Biochemist: The target is bacterial peptide methionine sulfoxide reductase MsrA: MAIKQAVLAGGCFWGMEELFRKEPGVLDTEVGYTGGRNENPTYENHPGHAEALRISYDDTVTSYGRLLDFFFRIHDPTTINRQGNDVGSSYRSAIFYADDEQKQVADRLIEVTNAAKLYKKPVVTTLEPLRDFYPAEDYHQDYLQKHPGGYTCHYVRRAEPLLPGS

The starting nanobody, numbered sequentially along its chain, is: ELQLVESGGGLVQAGGSLTVSCAASGFTISSHTMGWSRQAPGKERELVAGILRSGITLYADTVKGRFTISRDNAKNTLYLQMNSLKPEDTAMYYCARGFLLLGSGTRFFYWGQGTQVTVSG

The two are predicted to dock like this:
């Protein structure tokens, strides 16, 4: 088992975590803040940070590309600085790449998502270098498991993968 | 106040065993990815062992089969049991909260002051 990690932002991290934890090959999830200005961000104070999910996965079962495929099928990547009713740069669609390989795969998945015409508008997901990741407060972790009726704006918008042969 | 305090380091003969501990305060260790890193003189800090929120463990190839990471959630304490120690294991050992696995290495987000492990022989 070779463990790899991905850091993705698609709006409120509660819904992102709940859907990703169920995906094959996902071993662990952690919600947090990244891409912003301060070093000790909190829910109430995280200027420029996105709400983000760190995903640990088994690369013999799934792949970065499969996770990005799922990512693009569970949130709206066409709205700048918002996800549904959640408005602000905290809720932007972003892929935080850790190396050039992740960046190249992310570029490919944006192209594939646009070509699939799943959405009426182009993907505006930002590709941002991953510098730091700050875990969110304990009460945010596993939120929808602790509160099954809790808020989410995430759902699987398309069951079929975007990538051929998946 | 968020704190990580390592202890249990010392001098040990090659082939021996040692357990280092990390007492955490200000957060619950079971809610976070935790790890041990080490830094020897003139070398870069490297990940030694990690434990995910789920409890899944991972190890550097250089220590696999010899070292064991564990946590005691009731005591909010992280452990590293080190067996079959070698002189090349000599380093300052740091408890870390949060790390990122990169193609070129590991980035650590928060760590303690460290505990020195010296393996002679």

Structural biologist: All the structures and binding outcomes here are computed predictions, and none has been measured.

Biochemist: The first trial makes Ser31→Leu in CDR1 and Leu102→Thr in CDR3. Ser31 grazes target Glu30, Asp138 and Gln141, while Leu102 rests on target Ala98. What happens?

Structural biologist: The rank is essentially unchanged, so the starting design remains the incumbent. Leu31 settles against target Asp138 and Gln141, but Thr102 only brushes the surface, and binder Leu101 loses its packing with target Gln5. Gains and losses may cancel.

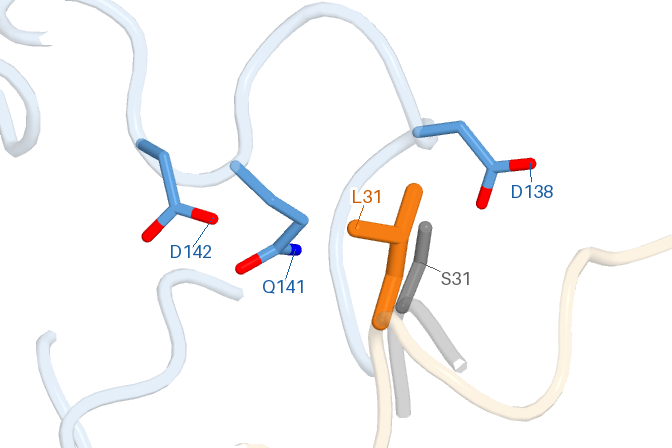
Ser31→Leu, with the old side chain gray, the new one orange, and target Asp138, Gln141 and Asp142 blue. The close-ups each come from a single predicted structure, whose polar contacts are dashed; the discussion ignores those that don't recur across predictions.

Biochemist: What about His32→Arg with Leu101→Tyr? His32 hydrogen-bonds to target Glu30 and Asp138 and touches Pro135. Leu101 lies against target Ile3 and Gln5, its backbone bonding to Gln5.

Structural biologist: The pair is predicted to impair binding. Arg32 forms salt bridges with both acids, but Tyr101 keeps only the backbone bond. Losing leucine's fit, along with some CDR2 contacts, may outweigh the new charge pairing.

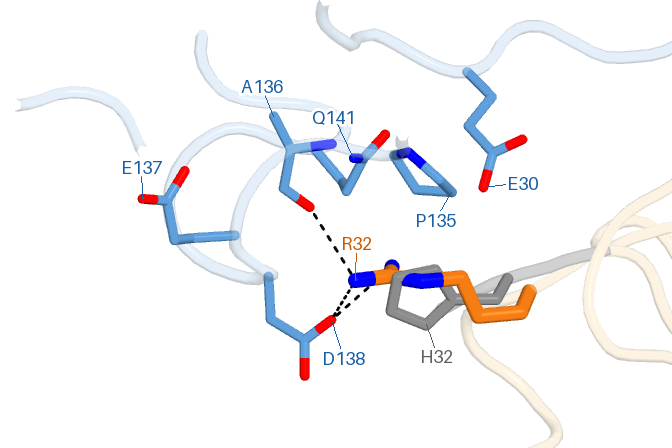
His32→Arg beside target Glu30, Pro135, Ala136 and Asp138.

Biochemist: And Ile56→Phe in CDR2 with Leu100→Glu in CDR3? Ile56 contacts target Leu27, and Leu100 sits against target Arg54 and Leu130.

Structural biologist: That ranks far lower, and the nanobody can no longer be placed reliably. Burying a charge beside target Leu130 could be costly, but the bulkier ring could also be responsible.

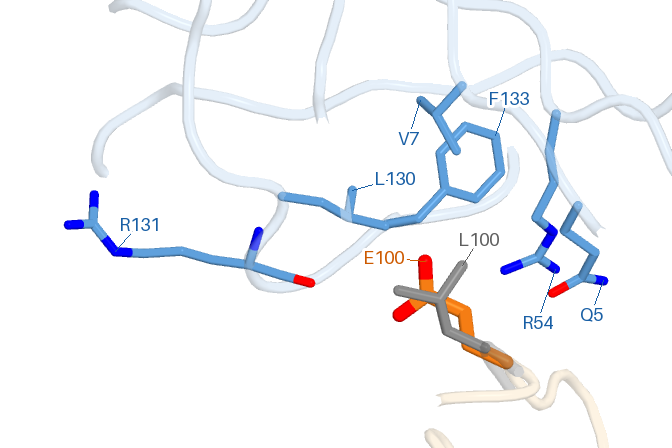
Leu100→Glu among target Gln5, Val7, Arg54, Leu130 and Phe133.

Biochemist: Suppose that same leucine changes by Leu100→Trp, alongside Arg107→Gln. Arg107, in CDR3, hydrogen-bonds to the backbone of target Arg131.

Structural biologist: This is predicted to destabilize the complex. Trp100 keeps target Arg54 but trades Leu130 for Phe133, Gln107 loses the hydrogen bond, and binder Leu102 leaves target Ala98. An oversized ring or a shortened anchor may unsettle the loop.

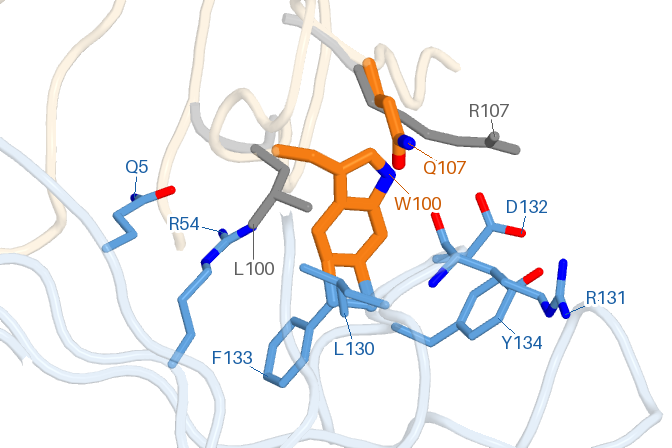
Leu100→Trp and Arg107→Gln near target Arg54, Leu130, Arg131 and Phe133.

Biochemist: Thr28 in CDR1 hydrogen-bonds to target Asp138. How does Thr28→Tyr fare?

Structural biologist: It ranks about level with the incumbent and is not kept. Tyr28 leans on Asp138 and bonds to it through its own backbone, apparently an even exchange.

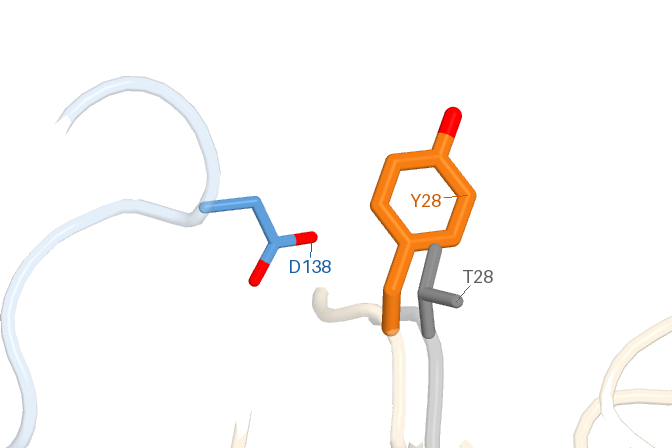
Thr28→Tyr next to target Asp138.

Biochemist: Thr33, also in CDR1, only skims target Asp28, Glu30 and Arg54. What does Thr33→Gln do?

Structural biologist: It is predicted to improve binding, and this design becomes the incumbent. Gln33 hydrogen-bonds to target Gln5. Its longer side chain probably reaches a partner that threonine cannot.

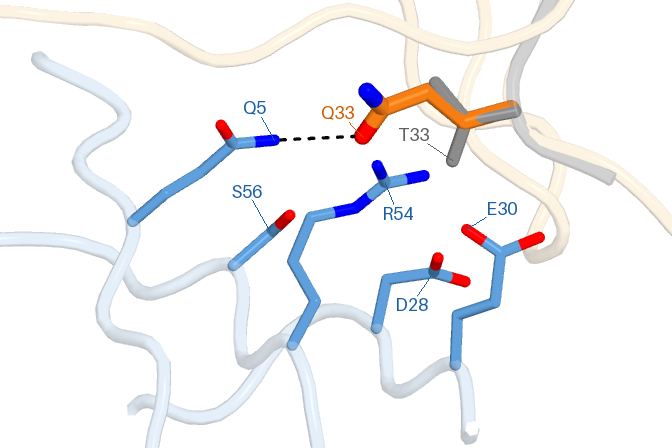
Thr33→Gln with target Gln5, Asp28, Glu30 and Arg54.

Biochemist: Leu52 in CDR2 rests against target Asp28. What comes of Leu52→Lys?

Structural biologist: It is predicted to impair binding severely, leaving no trustworthy arrangement of the complex. Lysine beside aspartate looks attractive, and there are no contacts to explain the result. Perhaps the site is too enclosed for a long, charged side chain.

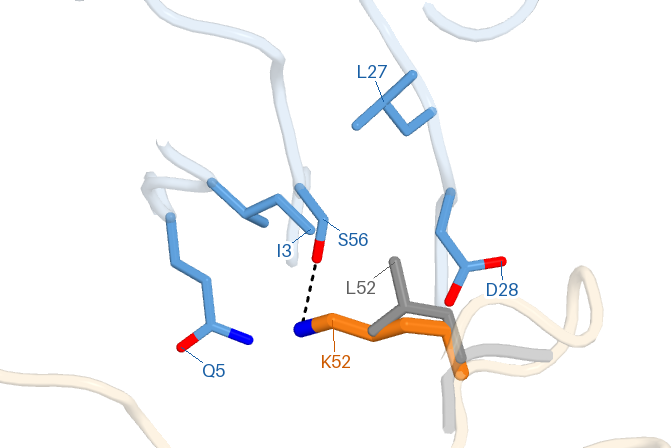
Leu52→Lys near target Ile3, Gln5, Leu27 and Asp28.

Biochemist: And Ser54→Val in that loop? The serine hydrogen-bonds to target Asp28 and the backbone of Leu27.

Structural biologist: The design ranks lower. Val54 touches Asp28 but loses those bonds, and contacts gained elsewhere do not compensate. This spot seems to prefer a side chain that can donate a hydrogen bond.

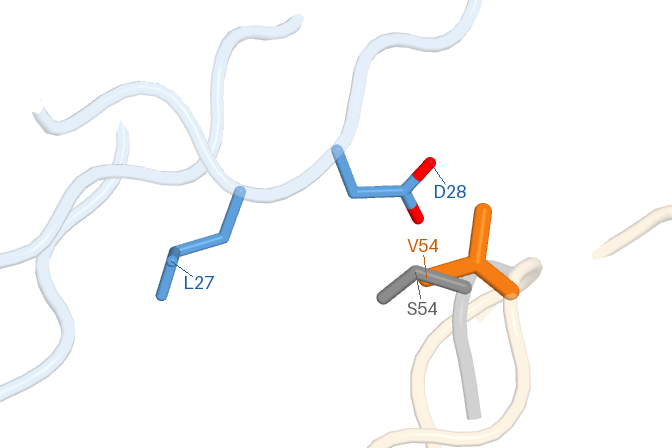
Ser54→Val beside target Leu27 and Asp28.

Biochemist: The next trial combines Ser31→Tyr, Ser54→Arg and Leu102→Ile. Ser54 has those same bonds, Ser31 still grazes the target, and Leu102 still meets target Ala98.

Structural biologist: Predicted binding hardly changes, and the incumbent stays. Tyr31 lies against target Asp138 and Gln141, and Ile102 retains Ala98. Arg54 of the binder makes a salt bridge to target Asp28 and a hydrogen bond to Thr29, but approaches target Arg21. That repulsion may offset the gains.

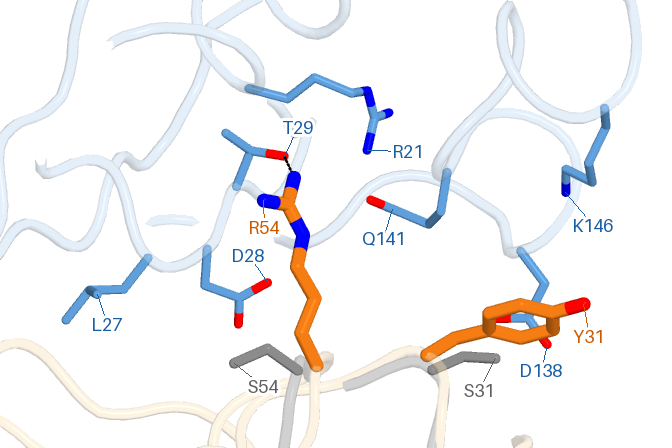
Ser54→Arg and Ser31→Tyr with target Arg21, Asp28, Thr29, Asp138 and Gln141.

Biochemist: What of Arg53→Phe, Phe99→Gly and Phe109→Thr? Arg53 in CDR2 forms salt bridges with target Glu17 and Asp142 and contacts Asp28 through Glu30. In CDR3, Phe99's backbone bonds to target Arg54, and Phe109 covers target Asp132 and Phe133.

Structural biologist: Together they are predicted to destabilize the complex greatly, and no dependable binding geometry emerges. Lost salt bridges, a floppier loop and lost aromatic packing are all plausible causes that this trial cannot separate.

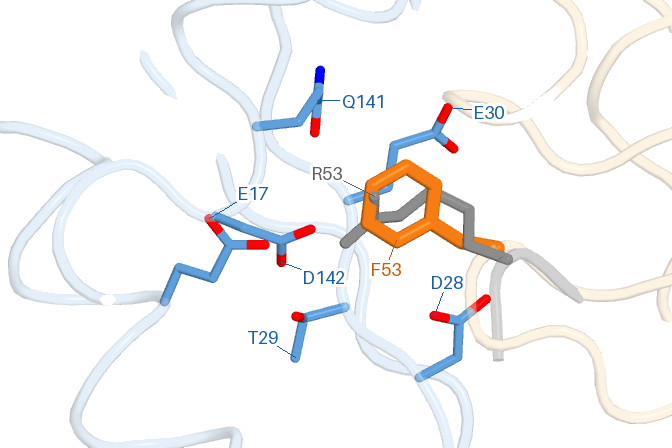
Arg53→Phe among target Glu17, Asp28, Glu30 and Asp142.

Biochemist: How about His32→Asp with Gly103→Glu? His32 still engages target Glu30, Asp138 and Pro135, while Gly103 in CDR3 just brushes target Asp99.

Structural biologist: The pair is predicted to stabilize the complex and joins Gln33 in the incumbent. Asp32 forms a salt bridge with target Arg54, and Glu103 lies against target Glu101. Binder Leu101 now pairs backbone to backbone with target Gln5, and binder Ser104 bonds to target Asp99. These gains apparently outweigh some lost hydrogen bonds and the new acids' closeness to target Glu30 and Asp59, though neither mutation can take sole credit.

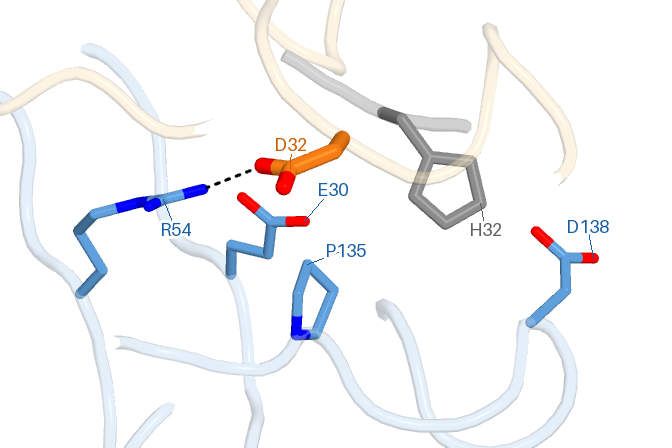
His32→Asp with target Glu30, Arg54, Pro135 and Asp138.

Biochemist: Arg97, at the start of CDR3, makes only glancing contact with target Pro135. What does Arg97→Leu change?

Structural biologist: The rank stays about the same, and arginine is retained. Leu97 has no persistent contact with the target, suggesting that this position contributes little here.

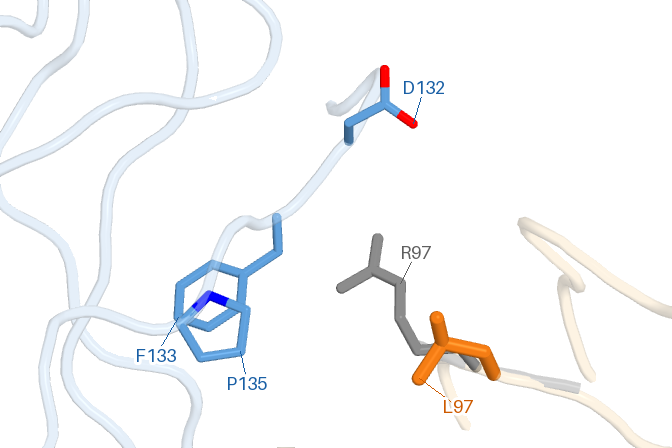
Arg97→Leu near target Asp132, Phe133 and Pro135.

Biochemist: And Gln33→Thr with Phe109→Asp? Gln33 bonds to target Gln5 and touches Arg54, while Phe109 now rests on target Arg131 and Asp132.

Structural biologist: That ranks far lower. Thr33 loses the Gln5 bond, and binder Leu100 and Leu101 lose some packing. Asp109 gains a salt bridge to target Arg54 but sits near the like-charged Asp132. Undoing the earlier glutamine gain probably hurts, and replacing a ring with an acid may add to it.

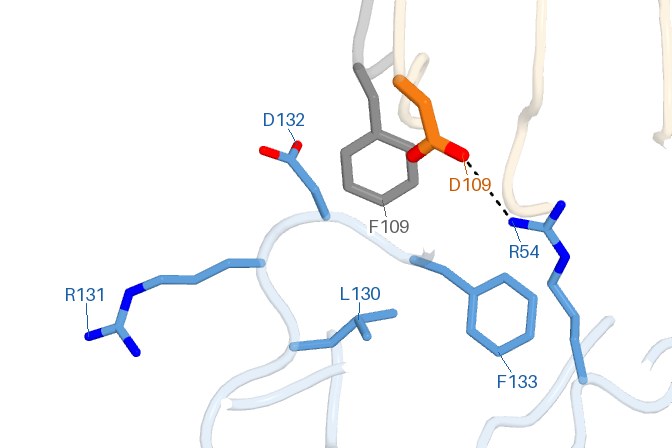
Phe109→Asp beside target Arg54, Arg131 and Asp132.

Biochemist: Back at the arginine skimming target Pro135, how does Arg97→Ile do?

Structural biologist: Predicted binding is much the same, so the incumbent holds. Ile97 finds no lasting partner, binder Arg107 switches from target Arg131 to Ala98, and binder Phe109 loses target Asp132. As with leucine, there seems little for a hydrophobic side chain to gain.

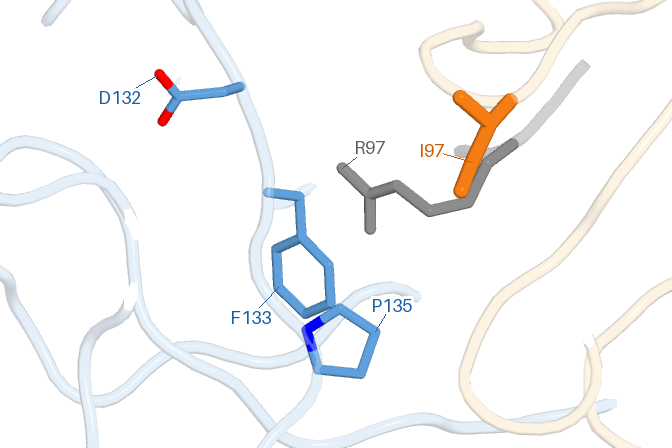
Arg97→Ile near target Asp132, Phe133 and Pro135.

Biochemist: What about Ser31→Tyr, Arg53→Asn and Tyr110→Ser? Ser31 lightly touches target Glu30 and Pro135. Arg53 now just lies against target Glu30 and Gln141, and Tyr110 in CDR3 has no consistent contact.

Structural biologist: This ranks higher and becomes the incumbent. Tyr31 rests on target Pro135 and bonds to its backbone, Asn53 bonds to target Glu30, and Ser110 grazes target Asp132. Binder Arg97 also gains a bond to the backbone of target Phe133. Arg53 may be replaceable because its salt bridges are already gone. The credit belongs to the combination, especially as Tyr31 also appears in an earlier, neutral trial.

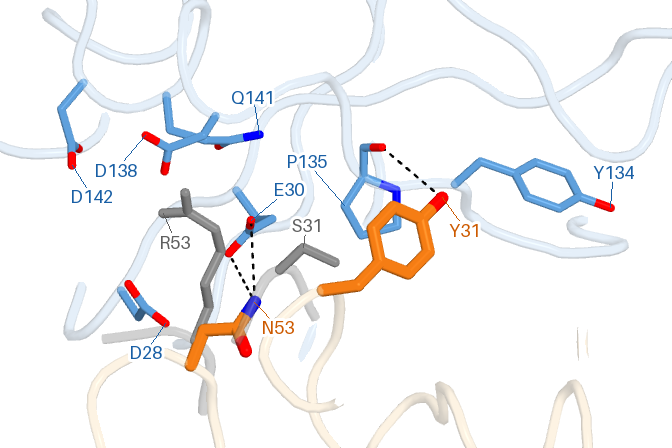
Arg53→Asn and Ser31→Tyr with target Glu30, Pro135 and Gln141.

Biochemist: Which design is best overall?

Structural biologist: That one, which ranks far higher than the start and has a confidently predicted interface. It carries Ser31→Tyr, His32→Asp, Thr33→Gln, Arg53→Asn, Gly103→Glu and Tyr110→Ser: ELQLVESGGGLVQAGGSLTVSCAASGFTISYDQMGWSRQAPGKERELVAGILNSGITLYADTVKGRFTISRDNAKNTLYLQMNSLKPEDTAMYYCARGFLLLESGTRFFSWGQGTQVTVSG

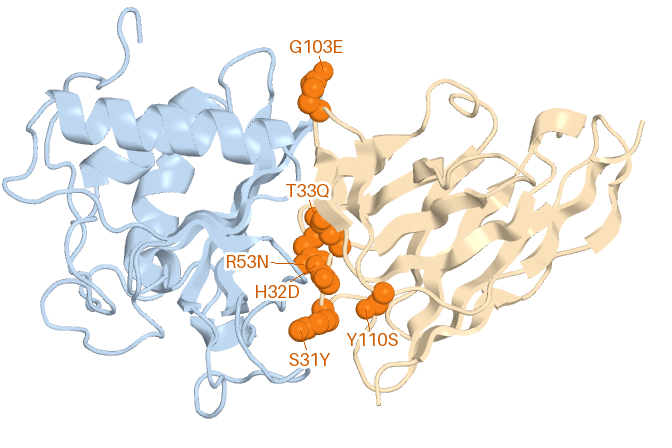
The final complex, with the target pale blue, the binder pale orange and the mutated side chains as orange spheres.

Biochemist: So what does this target want from a binder?

Structural biologist: The predictions favor hydrophobic CDR3 contacts surrounded by well-placed polar groups. Binder Leu100 fits against target Gln5, Arg54 and Leu130, Leu101 follows the target strand from Ile3 to Gln5, and Phe109 covers target Leu130 through Asp132. Around them, binder Arg97 and Arg107 bond to the target's backbone, and Ser104 to target Asp99.

In CDR1, they favor glutamine at 33 reaching target Gln5, the only gain traced to a single mutation. An acid at 32 facing target Arg54, tyrosine at 31 over target Pro135 and, in CDR2, asparagine at 53 beside target Glu30 are favored within their combinations. Binder position 54 appears to suit a hydrogen-bond donor.

They disfavor lysine at 52 and valine at 54. Less certainly, because those trials combine mutations, they disfavor an acid at 100, large rings at 100 or 101, and small polar residues at 109. A new salt bridge does not guarantee better predicted binding, particularly when hydrophobic packing is lost alongside it.